Nanobody mutations against a VWA-like domain

The target is a VWA-like domain-containing protein from a Gammaproteobacteria bacterium: MIVAVDTSGSISETEIEQFISEIDAIKSLLRARITLLACDAGLAPDCPWVFESWDEFRLPGNIIGGGGTRFTPVFDWADMQDSAPDLLVYFTDADGPFPQQMPQYPVLWLVKGKTAVPWGQRVQLN

The starting binder is a 121-residue nanobody: QVQLVETGGGSVQAGDSLTLSCAASERIENIFIVGWYRQVPGKEREPVAALILQNDYTNYADSVEGRFTISRDNAKNTMYLRMSSLKPEDTAVYYCAAYVEPRRDPFRTYWGQGTQVTVSS

Co-folded model of the target and the binder:
Amino acid sequence: MIVAVDTSGSISETEIEQFISEIDAIKSLLRARITLLACDAGLAPDCPWVFESWDEFRLPGNIIGGGGTRFTPVFDWADMQDSAPDLLVYFTDADGPFPQQMPQYPVLWLVKGKTAVPWGQRVQLN
Amino acid sequence: QVQLVETGGGSVQAGDSLTLSCAASERIENIFIVGWYRQVPGKEREPVAALILQNDYTNYADSVEGRFTISRDNAKNTMYLRMSSLKPEDTAVYYCAAYVEPRRDPFRTYWGQGTQVTVSS
């Protein structure tokens, strides 16, 4: 599965713990291999980070952000891969321009704050 | 308030088949992932099978692949685990779980109370 993190703003320690908790629940249920992406206005230069189904999931300490908010680069990256993900999970405050078309695979938005998403499944964090 | 209830557990001989059922106390909207887990006393609960409802993606533990099948019946709002070629090492308490989006609350994982499966040599 793909896990994307919106790095356009600061993420509190509480928000990180909540996000990790939800990803751990999903990872445990699916026994999933995780491909982690970080994105502000574009993808972080060091992504992807890969976690095997038996690895502990954690955010890398060197995630760099603050350059704006766009979600499309994550979905463009996913479209370039040889196969679609079984699931894409996106952690964000949902405050930015969205792709106009929903992808063919399930998308789960883990949302901090109150902003709605135009498509996919919305999970409220906090 | 959603409750999951497992049924179909029991004692069988090695090589037998058994089908577990998992029913919700009321219709659950926005179920995203369903799964089966098992626990041997003194050990951590381990995943057995999972199903993503949107695309019918399934995943199985290596130890049960080819022997166990997860499925659902939308008309009855019931999930199943069909277990064939049972082995003594399959002896455990089996739990069903559902990862759901509550209408007004964050997604939650709901767990059943468990059903015992015992496989004798």
């Amino acid at each position: 599965m793909i896990v994307a993190v919106d790095t356009s703003g600061s993420i509190s320690e509480t928000e990180i713990e909540q996000f990790i908790s939800e990803i751990d629940a999903i990872k445990s249920l699916l026994r999933a291999r995780i491909t982690l992406l970080a994105c502000d206005a574009g993808l972080a230069p060091d992504c992807p980070w890969v976690f095997e189904s038996w690895d502990e999931f954690r955010l890398p300490g060197n995630i760099i952000g603050g350059g704006g908010t766009r979600f499309t680069p994550v979905f463009d990256w996913a479209d370039m891969q040889d196969s679609a993900p079984d699931l894409l999970v996106y952690f964000t405050d949902a405050d930015g321009p969205f792709p106009q078309q929903m992808p063919q695979y399930p998308v789960l938005w883990l949302v901090k704050g109150k902003t709605a998403v135009p498509w996919g499944q919305r999970v409220q964090l906090n | 308030q959603v409750q999951l209830v497992e049924t179909g557990g029991g004692s069988v001989q090695a090589g037998d088949s058994l089908t577990l059922s998992c029913a919700a106390s009321e219709r659950i909207e926005n179920i995203f992932i369903v799964g089966w887990y098992r626990q041997v006393p003194g050990k951590e609960r381990e995943p057995v099978a999972a199903l993503i409802l949107q695309n019918d993606y399934t995943n199985y533990a290596d130890s049960v692949e080819g022997r166990f099948t997860i499925s659902r019946d939308n008309a009855k709002n019931t999930m199943y685990l069909r277990m064939s070629s049972l082995k003594p090492e399959d002896t455990a308490v089996y739990y069903c779980a559902a990862y759901v989006e509550p209408r007004r609350d964050p997604f939650r994982t709901y767990w059943g109370q468990g059903t015992q499966v015992t496989v004798s040599s």

The site joins a target helix bearing E22, I26, L29 and L30 to nearby strands and loops bearing D86, L87, P106, L108, Q121 and V123. The nanobody meets it with all three of its binding loops (CDR1, CDR2 and CDR3) and with framework residues Y37 and P47. Numbering is sequential along each chain and follows no antibody scheme. Every structure and binding effect described here is computed, and none has been measured.

1. Problem: What do I52->Y in CDR2 and Y99->L and E101->D in CDR3 do to the starting nanobody? Solution: Predicted affinity is much lower. Originally, I52 packs against target L30, Y99 hydrogen-bonds to target E22 while lying against I26 and L29, and E101 grazes the target's Q121 to V123. The mutant cannot be placed reliably, so its contacts are unknown. Leucine cannot make the bond to E22 and tyrosine may crowd position 52, but these effects cannot be separated here.

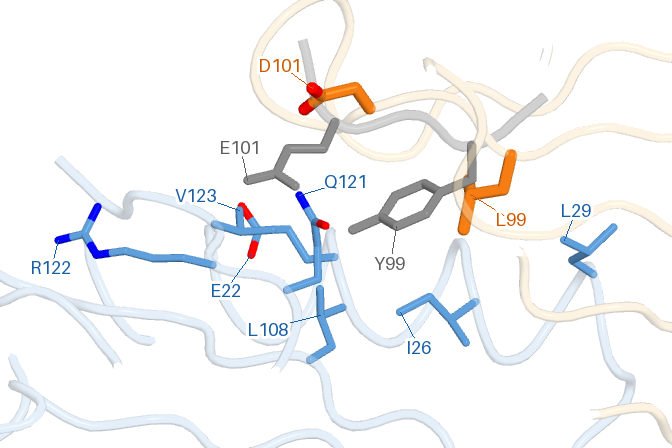
Y99->L and E101->D near target E22, I26, L29 and V123, with old side chains in gray, new ones in orange and target residues in blue. In every panel, a dashed line is a polar contact in that particular model; only those that persist from model to model count as bonds in the text.

2. Problem: How does the starting design respond to F32->W in CDR1, with I52->Q and F107->W? Solution: It becomes a far poorer predicted binder. F32 originally rests on target L87, P106, L108 and Q121, and F107, in CDR3, on target V123. No dependable pose emerges for the mutant. The larger tryptophans may not fit, and glutamine offers a polar amide to the target's nonpolar L30.

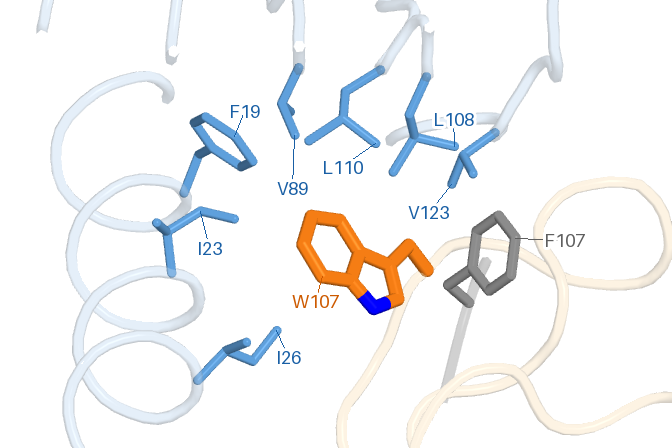
F107->W beside target I26, L108, L110 and V123.

3. Problem: What is the effect of T109->E alone, in CDR3? Solution: Predicted affinity is lower. T109 only brushes target A25 and L29, and the mutant's placement is uncertain. A charge may be costly beside these nonpolar residues, though such light contacts explain little.

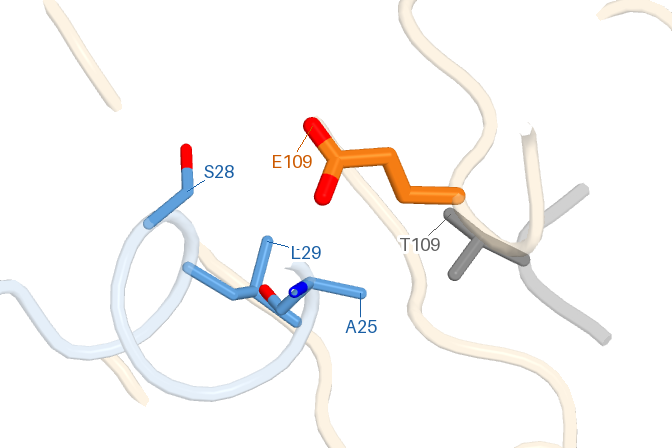
T109->E beside target A25, S28 and L29.

4. Problem: What happens with Y99->F alone? Solution: The mutant is a poorer predicted binder than the starting design. Its pose is unresolved, but the chemical change is simple. Phenylalanine keeps the ring that lies against target I26 and L29 and lacks the hydroxyl that bonds to target E22. This suggests that the hydrogen bond contributes something the ring cannot supply.

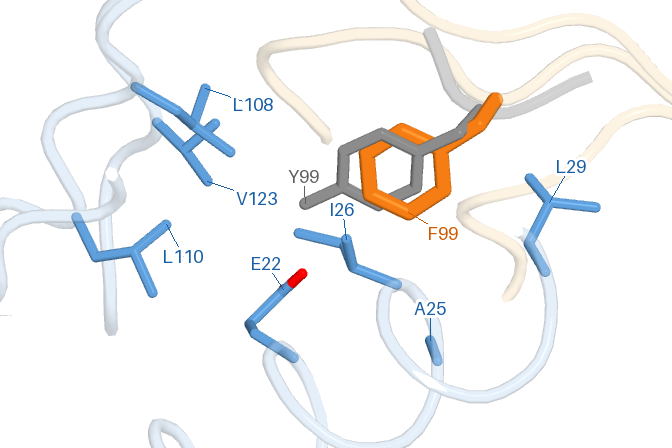
Y99->F beside target E22, A25, I26 and L29.

5. Problem: How does I52->Y fare by itself? Solution: Predicted affinity is far lower. The model no longer settles on a binding position, so this one mutation is enough for a large setback, even without its partners from mutant 1. Isoleucine offers target L30 a compact, branched hydrocarbon surface, and a long, flat tyrosine probably fits that space badly.

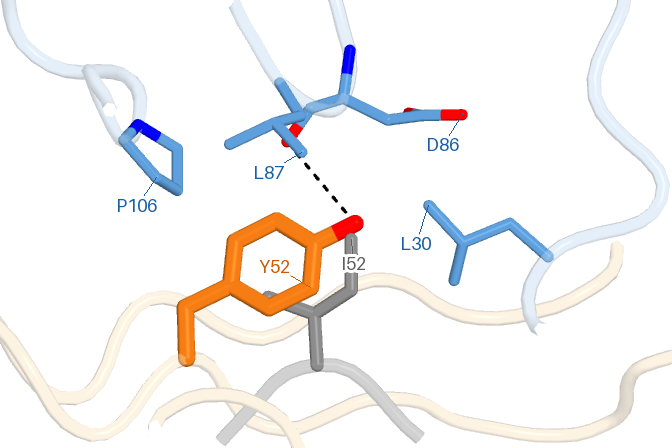
I52->Y near target L30, D86, L87 and P106.

6. Problem: What comes of combining I52->P, F107->S and T109->H? Solution: The result is a much poorer predicted binder, with no trustworthy pose. Proline constrains the backbone where I52 meets target L30, serine removes the ring that covers target V123, and histidine adds bulk near target A25 and L29. Any of these could contribute.

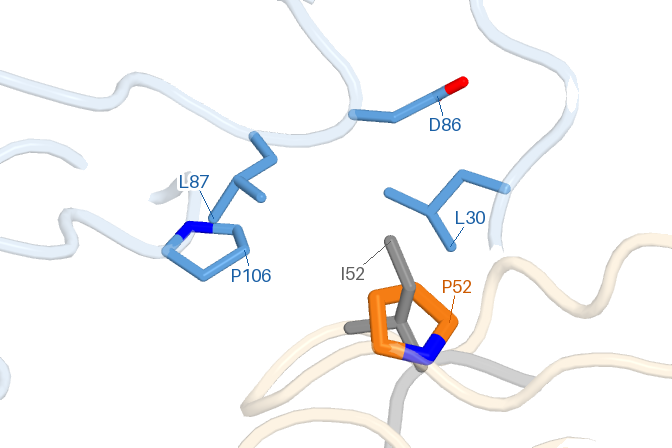
I52->P near target L30, D86, L87 and P106.

7. Problem: How do I52->F, N55->H and F107->Y change the starting design? Solution: Predicted affinity is lower. N55, in CDR2, originally hydrogen-bonds to the backbone of target D86 and touches target P106. The mutant's pose is too uncertain to show whether histidine does likewise. A ring again replaces isoleucine beside target L30 and may fit poorly, but its share of the loss is unknown.

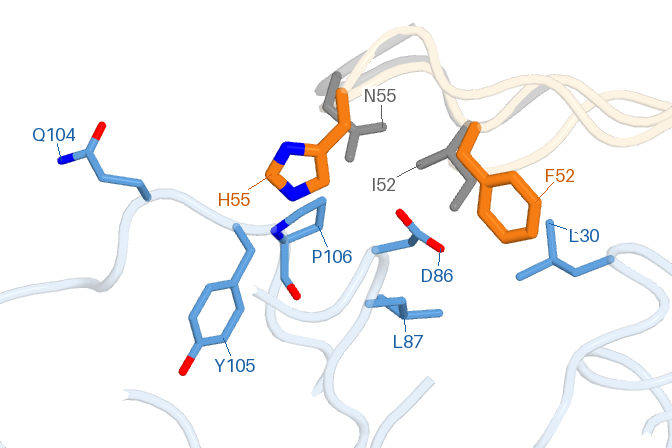
I52->F and N55->H near target L30, D86, L87 and P106, with the mutant laid onto the earlier design's pose.

8. Problem: What does I52->T do on its own? Solution: It gives a poorer predicted binder, though the loss is smaller than with tyrosine. Here too the pose is unreliable. Threonine branches like isoleucine but is shorter and carries a hydroxyl, so it probably covers target L30 less well. Together, the two single mutants suggest that both shape and nonpolar character matter at position 52.

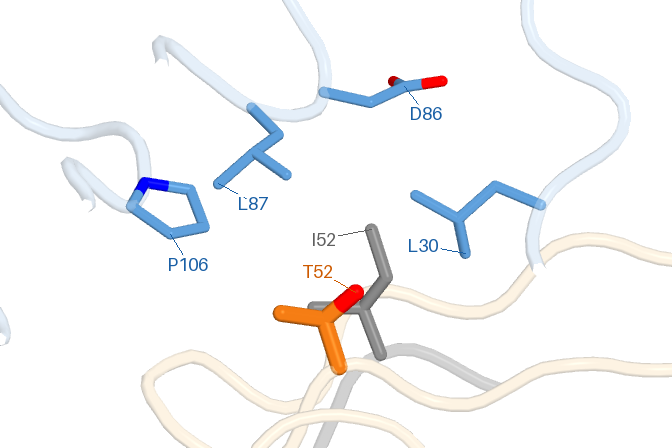
I52->T near target L30, D86, L87 and P106.

9. Problem: What follows from D105->G in CDR3? Solution: Predicted affinity is higher, and this mutant becomes the best design so far. Neither the aspartate nor the glycine makes a lasting contact with the target, and elsewhere the binder's F32 loses its contact with target P106. The contacts therefore do not explain the gain. Removing a charge or freeing the backbone may help CDR3 take a suitable shape.

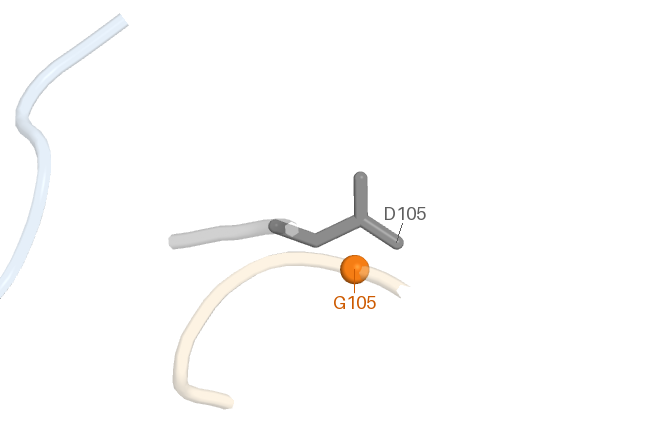
D105->G, with no target residue close enough to be drawn.

10. Problem: With G105 carried forward, how do I52->P, N55->S and N59->D in CDR2 fare? Solution: This is a far poorer predicted binder. In the best design so far, I52 touches target L30 and P106, N55 also touches P106, and N59 hydrogen-bonds to the backbone of L30. The mutant has no reliable placement. Aspartate lacks asparagine's side-chain hydrogen-bond donor and proline may distort the loop, so both of these links to L30 are at risk.

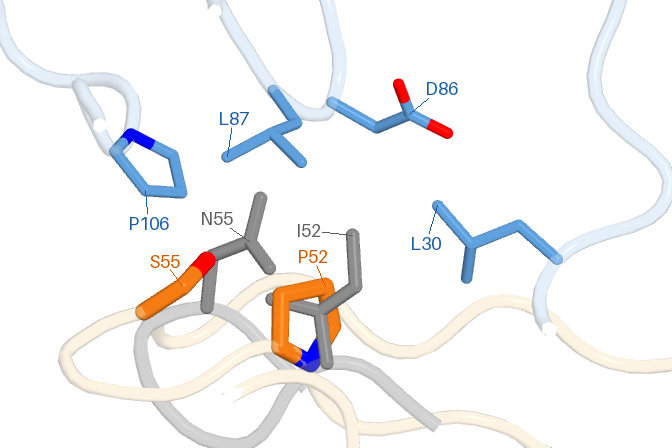
I52->P and N55->S near target L30, D86, L87 and P106.

11. Problem: What do N59->V, Y99->R and F107->I do to the G105 design? Solution: Predicted affinity is much lower, and the binding position is unclear. Valine's side chain cannot repeat N59's bond to the backbone of target L30, and isoleucine replaces a ring lying on target Q121 and V123. Arginine could in principle pair with target E22, but it would also bring a charge to where Y99 meets the target's nonpolar I26 and L29.

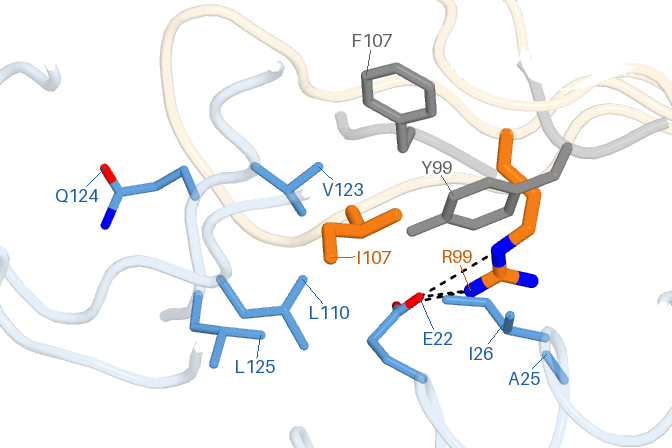
Y99->R and F107->I near target E22, I26, L110 and V123.

12. Problem: How does the G105 design respond to N55->A, R103->T and R104->P? Solution: It is a better predicted binder, and the mutant takes over as the best design so far. Position 55 trades its contact with target P106 for a light touch on target L87. T103 and P104 graze target N126, whereas the two CDR3 arginines had no steady partner. The whole pose shifts: the binder's F32 leaves target L87 and Q121 and gains I26 and L110, while the binder's Q54 moves from target P106 to V123. Seating F32 among more hydrophobic residues plausibly helps, but no single mutation can be credited.

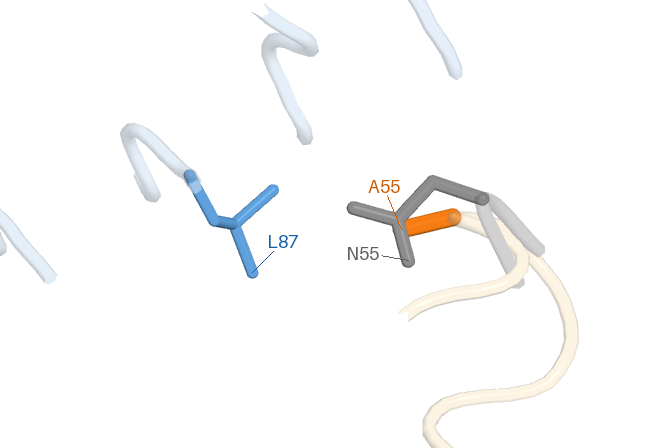
N55->A beside target L87, with the previous binder laid onto the mutant's pose.

13. Problem: With A55, T103 and P104 also kept, what is the effect of I33->R, Y57->R and P104->E? Solution: Predicted affinity is far lower. Beforehand, I33 in CDR1 packs against target I26, L29 and L30. Y57 in CDR2 lies across target M1, L30, D86 and L87 and hydrogen-bonds to D86, while P104 just reaches target N126. The mutant yields no dependable pose. Two arginines facing largely nonpolar surfaces are a likely cause, even with the target's acidic D86 nearby.

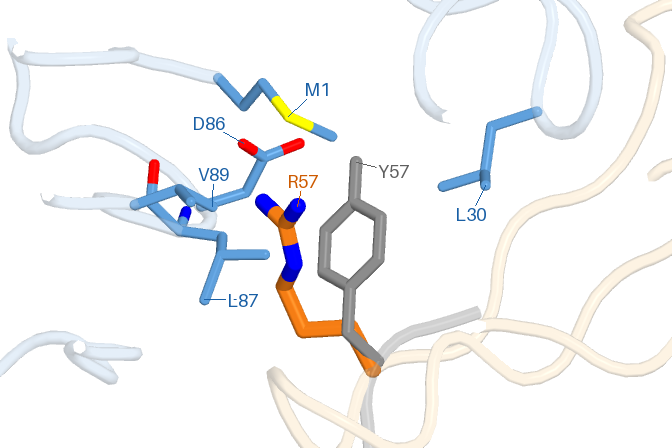
Y57->R near target M1, L30, D86 and L87, with the mutant laid onto the earlier design's pose.

14. Problem: What about I33->T, Y57->N and E101->L? Solution: The mutant is a much poorer predicted binder than the best design so far. T33 loses target I26 and only skims L29 and L30. N57 keeps just L87 of the tyrosine's four target partners. L101 gives up glutamate's packing on target V123 for glancing contacts there and at E22, L110 and Q124. The binder's N59 also loses its bond to the backbone of target L30. The smaller, polar residues at 33 and 57 appear to leave the hydrophobic patch poorly covered.

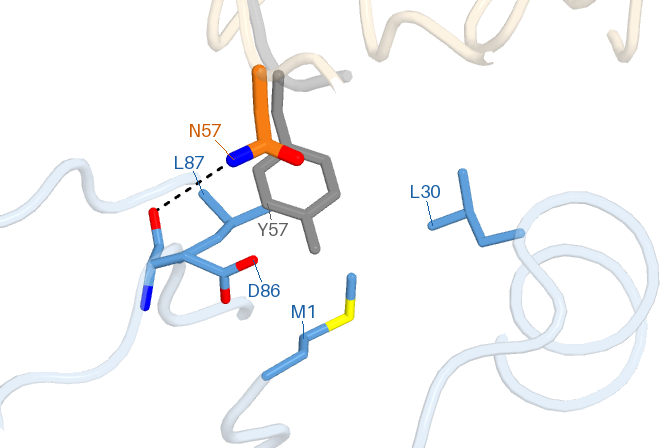
Y57->N beside target M1, L30, D86 and L87.

15. Problem: How do F32->W, I52->T and Y99->H fare together? Solution: Predicted affinity is much lower, and the mutant cannot be positioned with any certainty. F32 now sits among target I26, L108, L110 and V123, where tryptophan may be too large. Histidine is shorter than tyrosine and may miss target E22. Threonine beside target L30 has already proved unfavorable in mutant 8, although on the starting design.

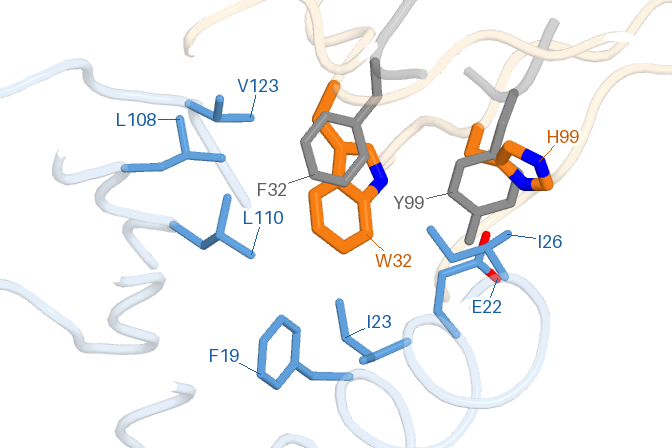
F32->W and Y99->H near target E22, I26, L108, L110 and V123.

16. Problem: What results from V34->M in CDR1 with L53->V and Q54->L in CDR2? Solution: Predicted affinity is higher, making this the best design so far. Positions 34 and 53 have no steady target contact before or after. Q54 lay against target V123, whereas L54 lies against target Q121, and the binder's E101 gains a contact with target N126. Changes in the nanobody's own packing may adjust how its loops sit, but the three mutations are not tested separately.

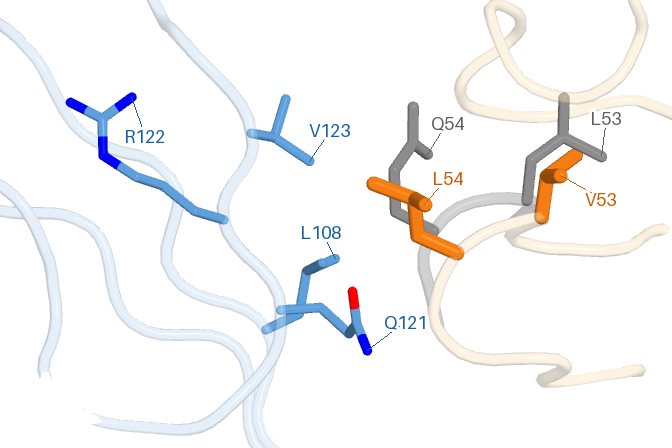
Q54->L and L53->V near target L108, Q121, R122 and V123.

17. Problem: With M34, V53 and L54 carried forward, what do L54->E, N59->D and Y99->F do? Solution: They make a poorer predicted binder. E54 adds target L108 and V123 to the contact with Q121. D59 packs on target L30, R31 and A32, and bonds to the backbone of R31 and A32 in place of L30. F99 stays against target A25 and L29 but loses the bond to E22. Elsewhere, the binder's F32, I33 and A50 lose their contacts with target V123, L29 and L30, respectively. The new contacts apparently fail to offset the lost hydrophobic packing and the missing hydroxyl.

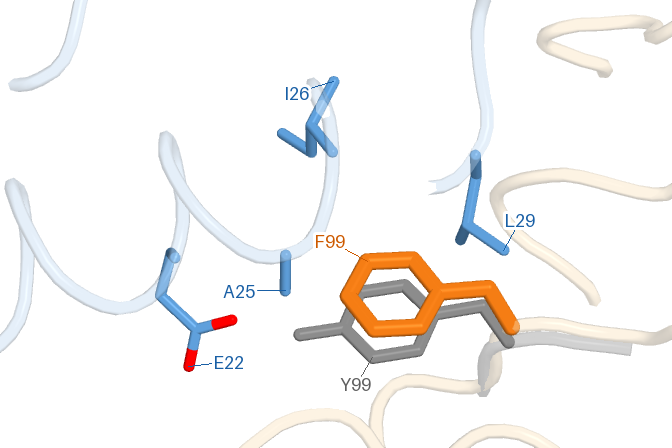
Y99->F beside target E22, A25, I26 and L29.

18. Problem: How does the best design so far respond to I33->V, I52->F and Y57->R? Solution: Predicted affinity is far lower, and no reliable pose is found. All three original residues touch target L30. Valine shortens the side chain that also reaches target I26 and L29, phenylalanine adds bulk, and arginine replaces a ring that also covers target M1, D86 and L87. Together they probably spoil the fit around L30.

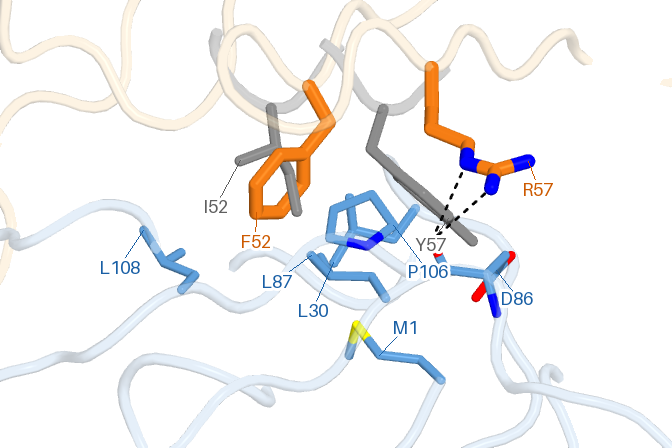
Y57->R and I52->F near target M1, L30, D86 and L87.

The best design overall is mutant 16, a far better predicted binder than the starting nanobody, with a confidently modelled interface. It carries V34->M, L53->V, Q54->L, N55->A, R103->T, R104->P and D105->G.

Its sequence is: QVQLVETGGGSVQAGDSLTLSCAASERIENIFIMGWYRQVPGKEREPVAALIVLADYTNYADSVEGRFTISRDNAKNTMYLRMSSLKPEDTAVYYCAAYVEPTPGPFRTYWGQGTQVTVSS

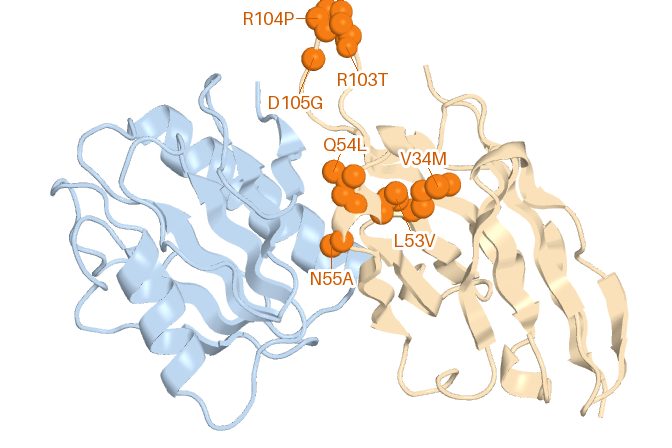
The final complex, with the target in pale blue, the binder in pale orange and the side chains that differ from the start as orange spheres.

The predictions favor a binder that closely covers the target's hydrophobic helix face. Binder I33 lies on target I26, L29 and L30, with binder A50, I52 and Y57 also gathered around L30. Isoleucine is preferred at 52, where both a larger aromatic and a smaller polar residue lower predicted affinity. Aromatic rings cover the neighboring surface: F32 on target I26, L108, L110 and V123, Y57 out to target M1, D86 and L87, and F107 on target E22 and L125.

Hydrogen bonds border this packing. Binder Y99 bonds to target E22, and tyrosine is favored there over phenylalanine. Binder Y37 and N59 bond to the backbone of target L29 and L30, and binder E101 bonds to target N126.

The modelled gains come from the edges of the interface and from residues with little target contact, including glycine at 105 and, as a group, alanine at 55 with uncharged residues at 103 and 104. The predictions argue against replacing I52, removing the hydroxyl of Y99 or placing glutamate at 109. They also disfavor tryptophan at 32 and charged or small polar residues at 33 and 57, though that evidence comes only from combined mutations.